Nanobody mutations against a cyclic nucleotide-binding domain protein

The target was a cyclic nucleotide-binding domain-containing protein from Pseudomonadota, possibly a single domain of it: MMMDDLILQTLRNSTLTEELRDAEIEELANIITVHEYKAGEYLLQPGNSMLRNTLMILATGEVEATATLDGEKATLHLLQPGDLAGIITFVGGSAAQISATVVAKTNSKMLLLDRSRLESFLSTNPAIVYYVMRGIVRHVHGIVRRMNMQSVEMSNYIYQQGGRY

The starting binder was a nanobody of 115 residues: QVQLVESGGGLVQAGGSLRLSCAASGFTVGDDRMAWYRQAPGKEREWVAAIAAGTDNTKYADSVKGRFTISRDNAKNTVYLQMNSLKPEDTAVYYCYVNAYGRYWGQGTQVTVSA

Predicted structure:
């Protein structure tokens, strides 16, 4: 698959671009770079500012997000092609956010979207910026909705102690 | 619990049509983005089409654009893939997919397009 085809197909398979027209996706593709990671290579680590303002989209391979709590690693999720990484630092830049380590499980290719390059569209095609940011909000809204459901389920489980199932 | 059940696969001659269905339970189809993937023997699974949550925005892989149409019927909690002008290269197991903060795949339905 040619590199331009990989970028376009990956973008089309992402919640990031759900509200973009095909022509707008093509323009977005022009500011995206591709980075290759070997199996075992780290993409993001707590305390590393190198990709602070970069949104990552998995194009090929398998990538795992993990967190460390009290010295123990726990897998948060395994990314599929089209999934996003680096959202928190891309939109907020806050070091106070939950920190996750992102590592390639297999040889992987990632699309990298730099925030300043995205914002350059504010003068030429601001609709791209607006709909990309809406796509991020829609993605985060889905995460929050699921977390709310899990909190209700946990609360029901806790308060049903003593066989109230 | 989330379940996805595909149906509608089969054997068809090149140039023919099939309509795949994905009946969902355990979540509401319109609330989450849904997609179709396919996997030919010995090949990597590839994305085919997607329909956005809350809207009717659709996206397609270049290899199927203009020939396949993804749609949904929220009343039936079902997603469809209308496949027209089928080619032998479309032969694969087709999977329905949702990421509703948890990744769920159907068991797949075989589509075979004879030359």
């Amino acid at each position: 698959m040619m590199m331009d085809d990989l970028i376009l197909q990956t973008l089309r398979n992402s919640t990031l671009t759900e509200e973009l027209r095909d022509a707008e996706i093509e323009e977005l593709a022009n500011i995206i770079t591709v980075h290759e990671y070997k199996a075992g290579e780290y993409l993001l680590q707590p305390g590393n500012s190198m990709l602070r303002n970069t949104l990552m989209i998995l194009a090929t391979g398998e990538v795992e997000a993990t967190a460390t709590l009290d010295g123990e690693k726990a897998t948060l999720h395994l990314l599929q092609p089209g999934d996003l990484a680096g959202i928190i630092t891309f939109v907020g830049g806050s070091a106070a956010q939950i920190s996750a380590t992102v590592v390639a499980k297999t040889n992987s290719k990632m699309l990298l979207l730099d925030r300043s390059r995205l914002e350059s569209f504010l003068s030429t095609n601001p609709a791209i910026v607006y709909y990309v940011m809406r796509g991020i909000v829609r993605h985060v809204h889905g995460i929050v909705r699921r977390m709310n459901m899990q909190s209700v389920e946990m609360s029901n489980y806790i308060y049903q102690q003593g066989g109230r199932y | 619990q989330v379940q996805l059940v595909e149906s509608g696969g089969g054997l068809v001659q090149a140039g023919g049509s099939l309509r795949l269905s994905c009946a969902a339970s355990g979540f509401t189809v319109g609330d989450d983005r849904m997609a179709w993937y396919r996997q030919a023997p010995g090949k990597e699974r590839e994305w085919v089409a997607a329909i956005a949550a809350g809207t009717d925005n659709t996206k397609y892989a270049d290899s199927v654009k203009g020939r396949f149409t993804i749609s949904r019927d929220n009343a039936k909690n079902t997603v469809y893939l209308q496949m027209n002008s089928l080619k032998p290269e479309d032969t694969a197991v087709y999977y329905c997919y949702v990421n509703a903060y948890g990744r769920y795949w159907g068991q797949g339905t075989q589509v075979t397009v004879s030359a």

The site had three parts on the target. The first ran from Q9 to I25, where two helical stretches flanked a loop containing E18 and E19. The second was an arginine-rich helix from R138 to Q150, and the third was a strand-and-loop segment from H77 to D83. Both chains are numbered sequentially, not by an antibody scheme.

Every structure and outcome here reflects how a computational model saw the interface, and none was measured in a laboratory. Each mutant was made from the current lead, initially the starting nanobody, and compared with it.

Mutant 1. Three mutations, A to Q at position 53, K to M at position 59 and A to Y at position 100, were together predicted to impair binding severely. The mutant could not be placed reliably on the target. In CDR2, K59 had lain against target R12 and I25 and hydrogen-bonded to the backbone of E18 and L20, which a methionine side chain cannot do. That loss was a plausible cause, but the other mutations could have contributed: A53 had a backbone hydrogen bond to target R138, while A100 had no stable contact.

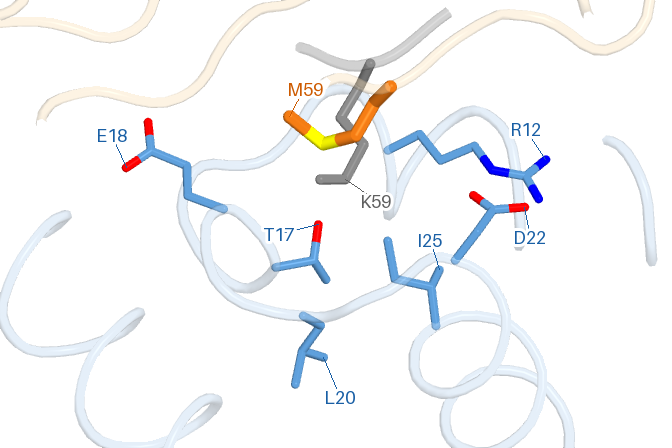
K to M at position 59 near target R12, E18, L20 and I25, with the old side chain gray, the new one orange and target residues blue. Here and below, any dashes link polar atoms that lie close in one sampled model; the description keeps to bonds found in a majority of the models.

Mutant 2. With R to A at position 33, predicted affinity decreased sharply, and no dependable binding mode emerged. This CDR1 arginine had formed a hydrogen bond with target N13 and a salt bridge with E18. Alanine could supply neither, which suggested that R33 anchored the nanobody.

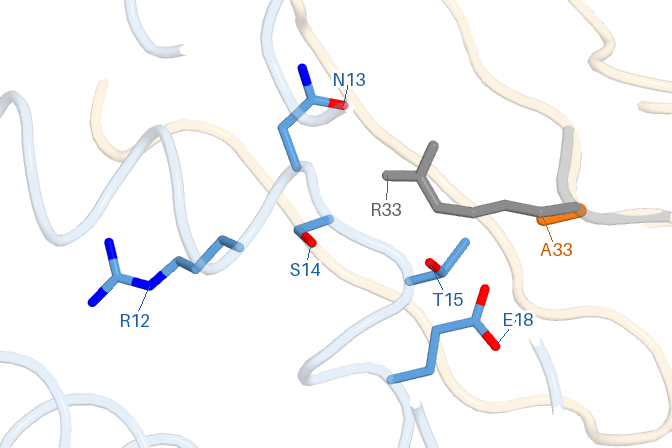
R to A at position 33, overlaid on the earlier pose, near target N13, S14 and E18.

Mutant 3. R to A at position 103 was computed to be favorable, and this mutant became the current lead. The CDR3 arginine had made a salt bridge with target D83 and a hydrogen bond to the L78 backbone; alanine kept only the contact with Q80. Elsewhere, binder D32 gained a salt bridge with target R146 and binder R33 settled against N13 and S14, although framework W47 lost touch with Q9. The smaller residue may have let the nanobody seat itself better overall.

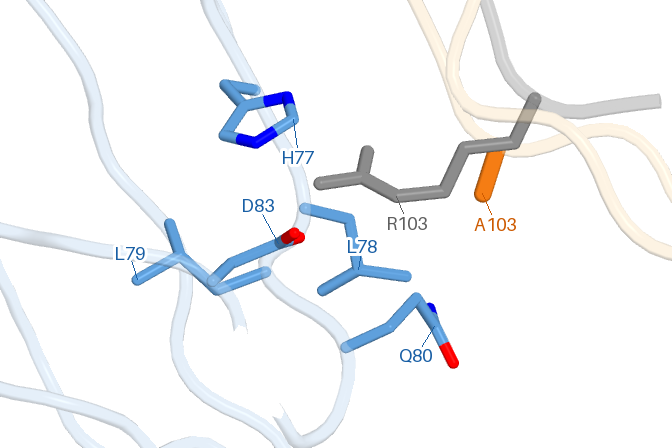
R to A at position 103 near target L78, Q80 and D83.

Mutant 4. A to Y at position 52 was predicted to impair binding greatly, leaving the complex without a credible arrangement. The CDR2 alanine had rested against target E18, the partner of binder R33. There was probably no room for an aromatic ring.

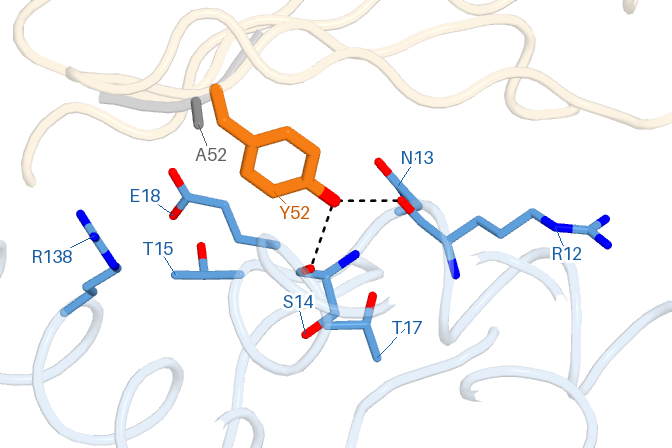
A to Y at position 52 near target T17, E18 and R138.

Mutant 5. Predicted affinity increased with T to I at position 55, and the mutation was carried forward. The CDR2 threonine had only grazed target R138, whereas isoleucine fitted against both E19 and R138. Those charged side chains have nonpolar stems, which a larger hydrocarbon group could plausibly cover.

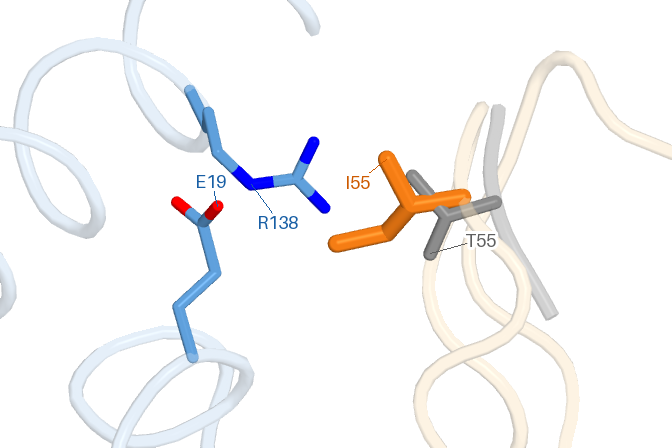
T to I at position 55 between target E19 and R138.

Mutant 6. The combination of N to R at position 57, A to D at position 100 and Y to D at position 101 was computed to be unfavorable. Binder D100 gained a salt bridge with target R145, but R57 lacked the asparagine's hydrogen bond to the E18 backbone. D101 traded the tyrosine's packing against target R146 and Q150 for a hydrogen bond to Q150, and binder D31 lost its backbone hydrogen bond to R145. The new charge pair apparently did not make up for these losses.

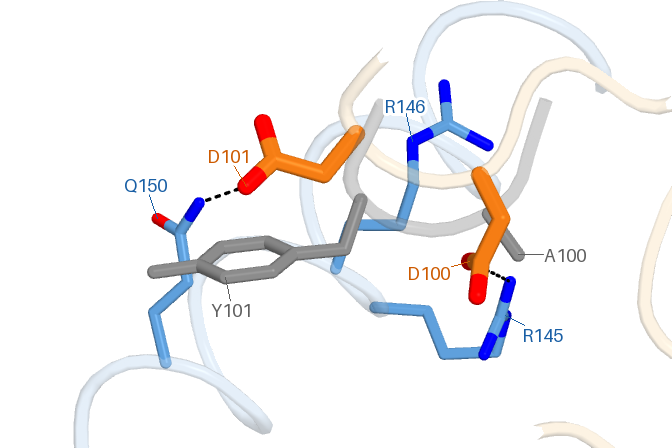
A to D at position 100 and Y to D at position 101 near target R145, R146 and Q150.

Mutant 7. G to Q at position 102 left predicted affinity about the same, and the current lead stood. Neither residue made a lasting contact with the target, so this CDR3 position appeared to lie outside the interface.

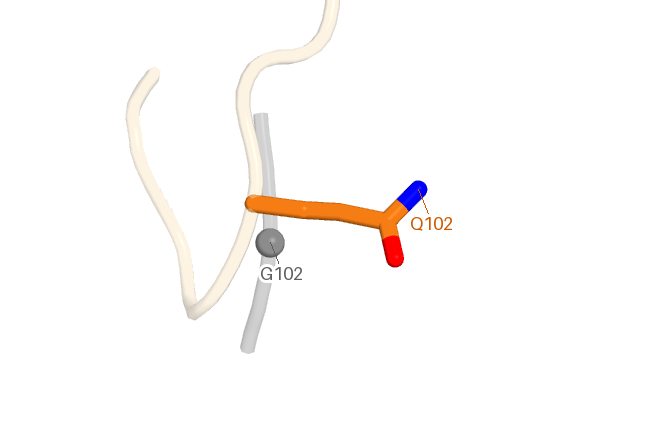
G to Q at position 102, with no target residue near enough to draw.

Mutant 8. A to Q at position 100 was computed to be neutral and was not retained. Glutamine lay along target R146, which alanine had only brushed, but the extra contact brought no evident benefit.

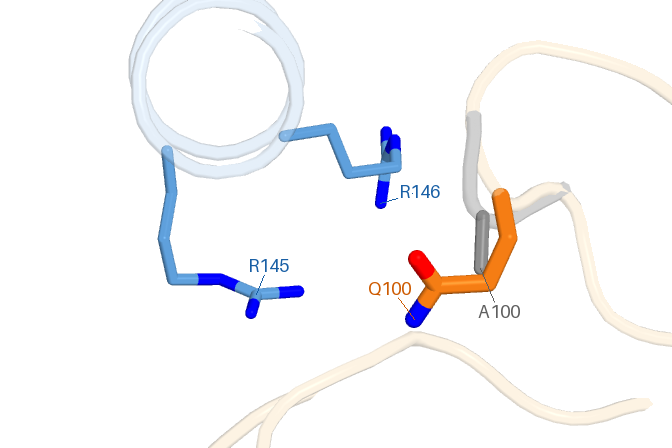
A to Q at position 100 near target R145 and R146.

Mutant 9. When A to V at position 52 was combined with Y to P at position 97 and N to Q at position 99, predicted affinity decreased steeply. V52 still met target E18, P97 lost the tyrosine's faint contact with Q80, and position 99 shifted from skimming H77 and D83 to skimming Q80. Binder I55 came away from target E19 and R138, and R33 from S14, despite new contacts from R33 to the N13 backbone and from A100 to R146. Valine may have displaced CDR2, or proline may have distorted the base of CDR3; the effects could not be separated.

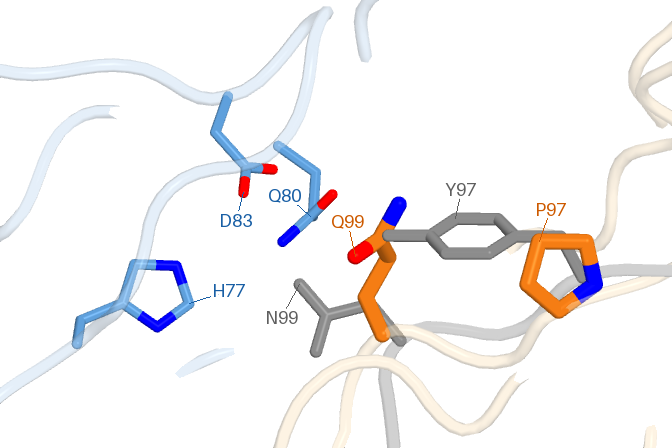
Y to P at position 97 and N to Q at position 99 near target H77, Q80 and D83.

Mutant 10. D to E at position 32, A to I at position 100 and Y to F at position 101 were jointly predicted to improve binding, and all three entered the current lead. Binder E32 preserved the salt bridges with target R145 and R146, and I100 made fuller contact with R146 than alanine had. F101 kept the tyrosine's contacts with R146 and Q150 and also reached M147. Better nonpolar coverage of the helix was a reasonable explanation, though no single mutation could be credited.

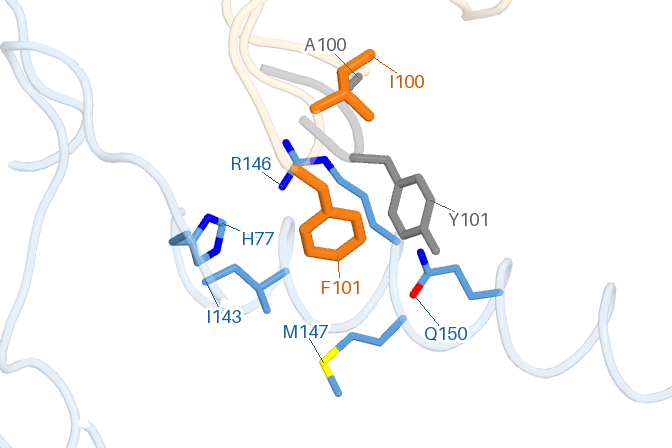
A to I at position 100 and Y to F at position 101 near target R146, M147 and Q150.

Mutant 11. The reversion A to R at position 103 was computed to be unfavorable. Arginine touched target Q80, as alanine had, but did not recover its salt bridge with D83. Binder N99 lost the hydrogen bond it had by then formed with D83, and framework D62 moved near the like-charged target D5. As in mutant 3, the long side chain seemed to compromise contacts elsewhere.

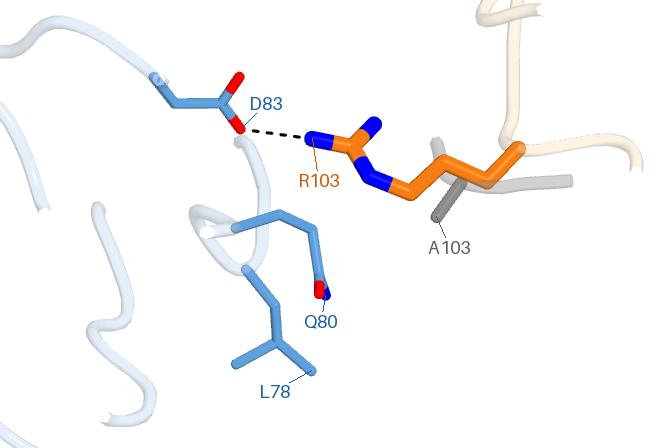
A to R at position 103 near target L78, Q80 and D83.

Mutant 12. Predicted affinity was essentially unchanged by D to S at position 31, so aspartate stayed. Serine kept the backbone hydrogen bond to target R145 but not the packing against it, and binder W47 lost a contact with Q9 that it had regained. Neither loss appeared to matter much.

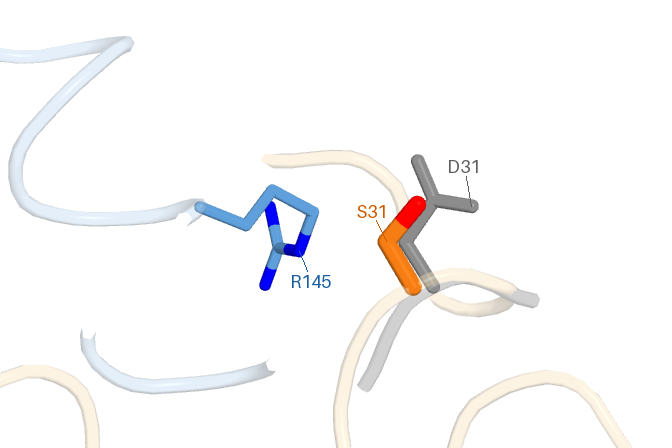
D to S at position 31 beside target R145.

Mutant 13. F to L at position 101 was predicted to have little effect on binding, and the current lead was kept. Leucine covered target R146 and Q150 but missed M147, while binder D62 drew close to target D5. Neither an aromatic ring nor the M147 contact seemed essential.

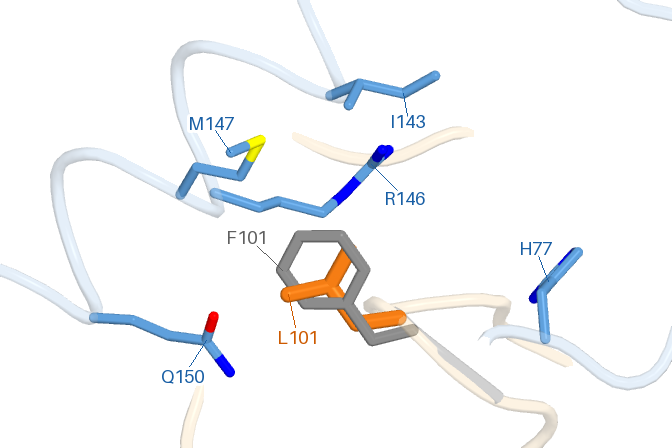
F to L at position 101 near target R146, M147 and Q150.

Mutant 14. A mutant with E to M at position 32, R to W at position 33 and N to D at position 99 was computed to be highly unfavorable. Its placement on the target was uncertain. It removed the charges that had paired binder E32 with target R145 and R146, and binder R33 with E18. It also put an acid where N99 had hydrogen-bonded to the acidic target D83. Given mutant 2, losing R33 might have been enough by itself.

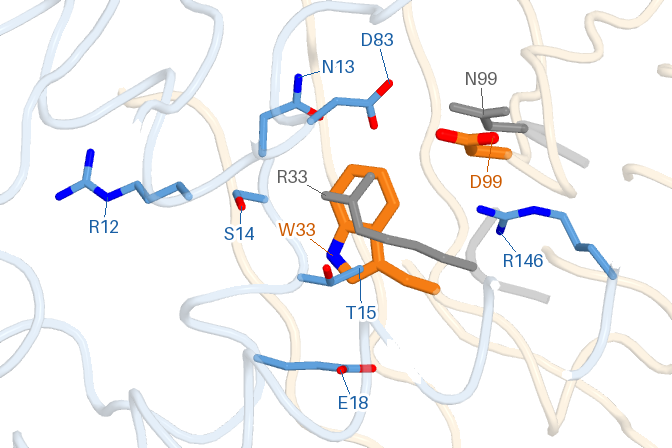
R to W at position 33 and N to D at position 99 near target N13, E18 and D83.

Mutant 15. F to K at position 101 was predicted to impair binding. Lysine hydrogen-bonded to target Q150 but gave up the packing against R146, M147 and Q150. Since leucine had been tolerated, the likely problem was lost nonpolar contact, perhaps compounded by a positive charge near R146.

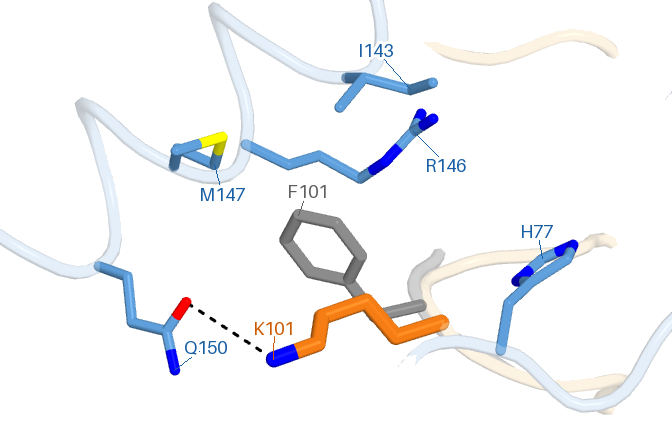
F to K at position 101 near target R146, M147 and Q150.

Mutant 16. D to W at position 31 was computed to be roughly neutral and was not adopted. Tryptophan kept both the backbone hydrogen bond and the packing with target R145, while binder W47 again lost Q9. Together with the serine result, this suggested that the side chain here mattered little.

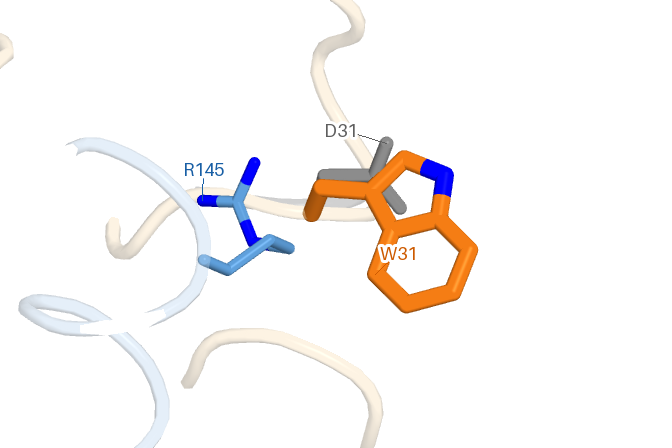
D to W at position 31 beside target R145.

Mutant 17. With R to Q at position 33, I to Y at position 100 and F to Y at position 101, predicted affinity decreased drastically, and no trustworthy complex was obtained. Glutamine could not replace the salt bridge from binder R33 to target E18. Y100 might also have crowded target R146, where isoleucine had fitted. Y101, present in earlier leads, was the least likely cause.

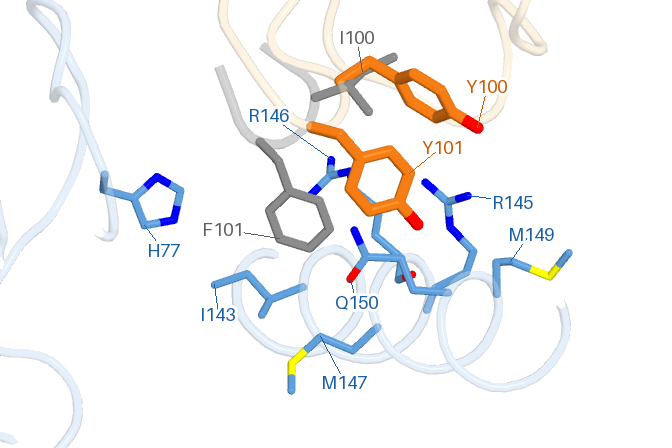
I to Y at position 100 and F to Y at position 101, overlaid on the earlier pose, near target R146, M147 and Q150.

The best design overall was mutant 10, which differed from the start in having E32, I55, I100, F101 and A103. Its modelled interface was confident, and it was predicted to bind far better than the starting nanobody: QVQLVESGGGLVQAGGSLRLSCAASGFTVGDERMAWYRQAPGKEREWVAAIAAGIDNTKYADSVKGRFTISRDNAKNTVYLQMNSLKPEDTAVYYCYVNIFGAYWGQGTQVTVSA

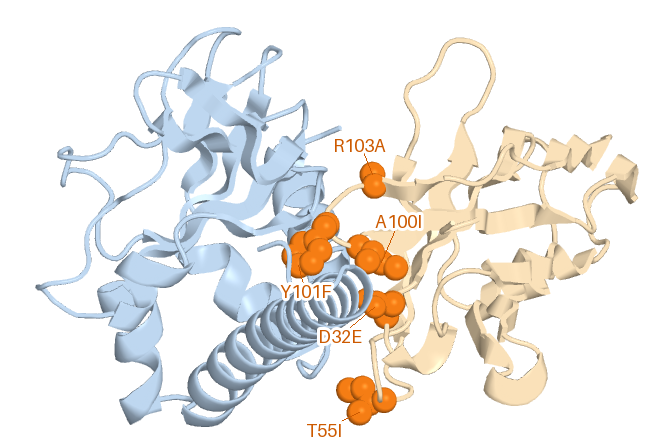
The final complex, with the target pale blue, the binder pale orange and the side chains that differ from the start as orange spheres.

Against the target's N13 and E18, the predictions favored arginine at binder position 33; every mutant lacking it fared far worse. In CDR2 they favored a small residue at position 52 and isoleucine at 55, against target E19 and R138. Binder N57 and K59 bonded to the target's loop backbone and looked worth preserving, although they were changed only in combinations. The framework contacts were never varied: Y37 and W47 with target N13, D62 with R12, and K65 with D22.

Along the arginine-rich helix, the favored design paired an acid at binder position 32 with target R145 and R146, and laid nonpolar residues against R146 and Q150. Phenylalanine or leucine served at position 101, and isoleucine fitted at 100, though its own contribution was not isolated. Near target Q80 and D83, alanine was preferred at 103, with N99 hydrogen-bonding to D83. Positions 31 and 102 tolerated the substitutions tried. The predictions argued against bulk at 52, charge at 101, and arginine at 103, even when that arginine formed a salt bridge.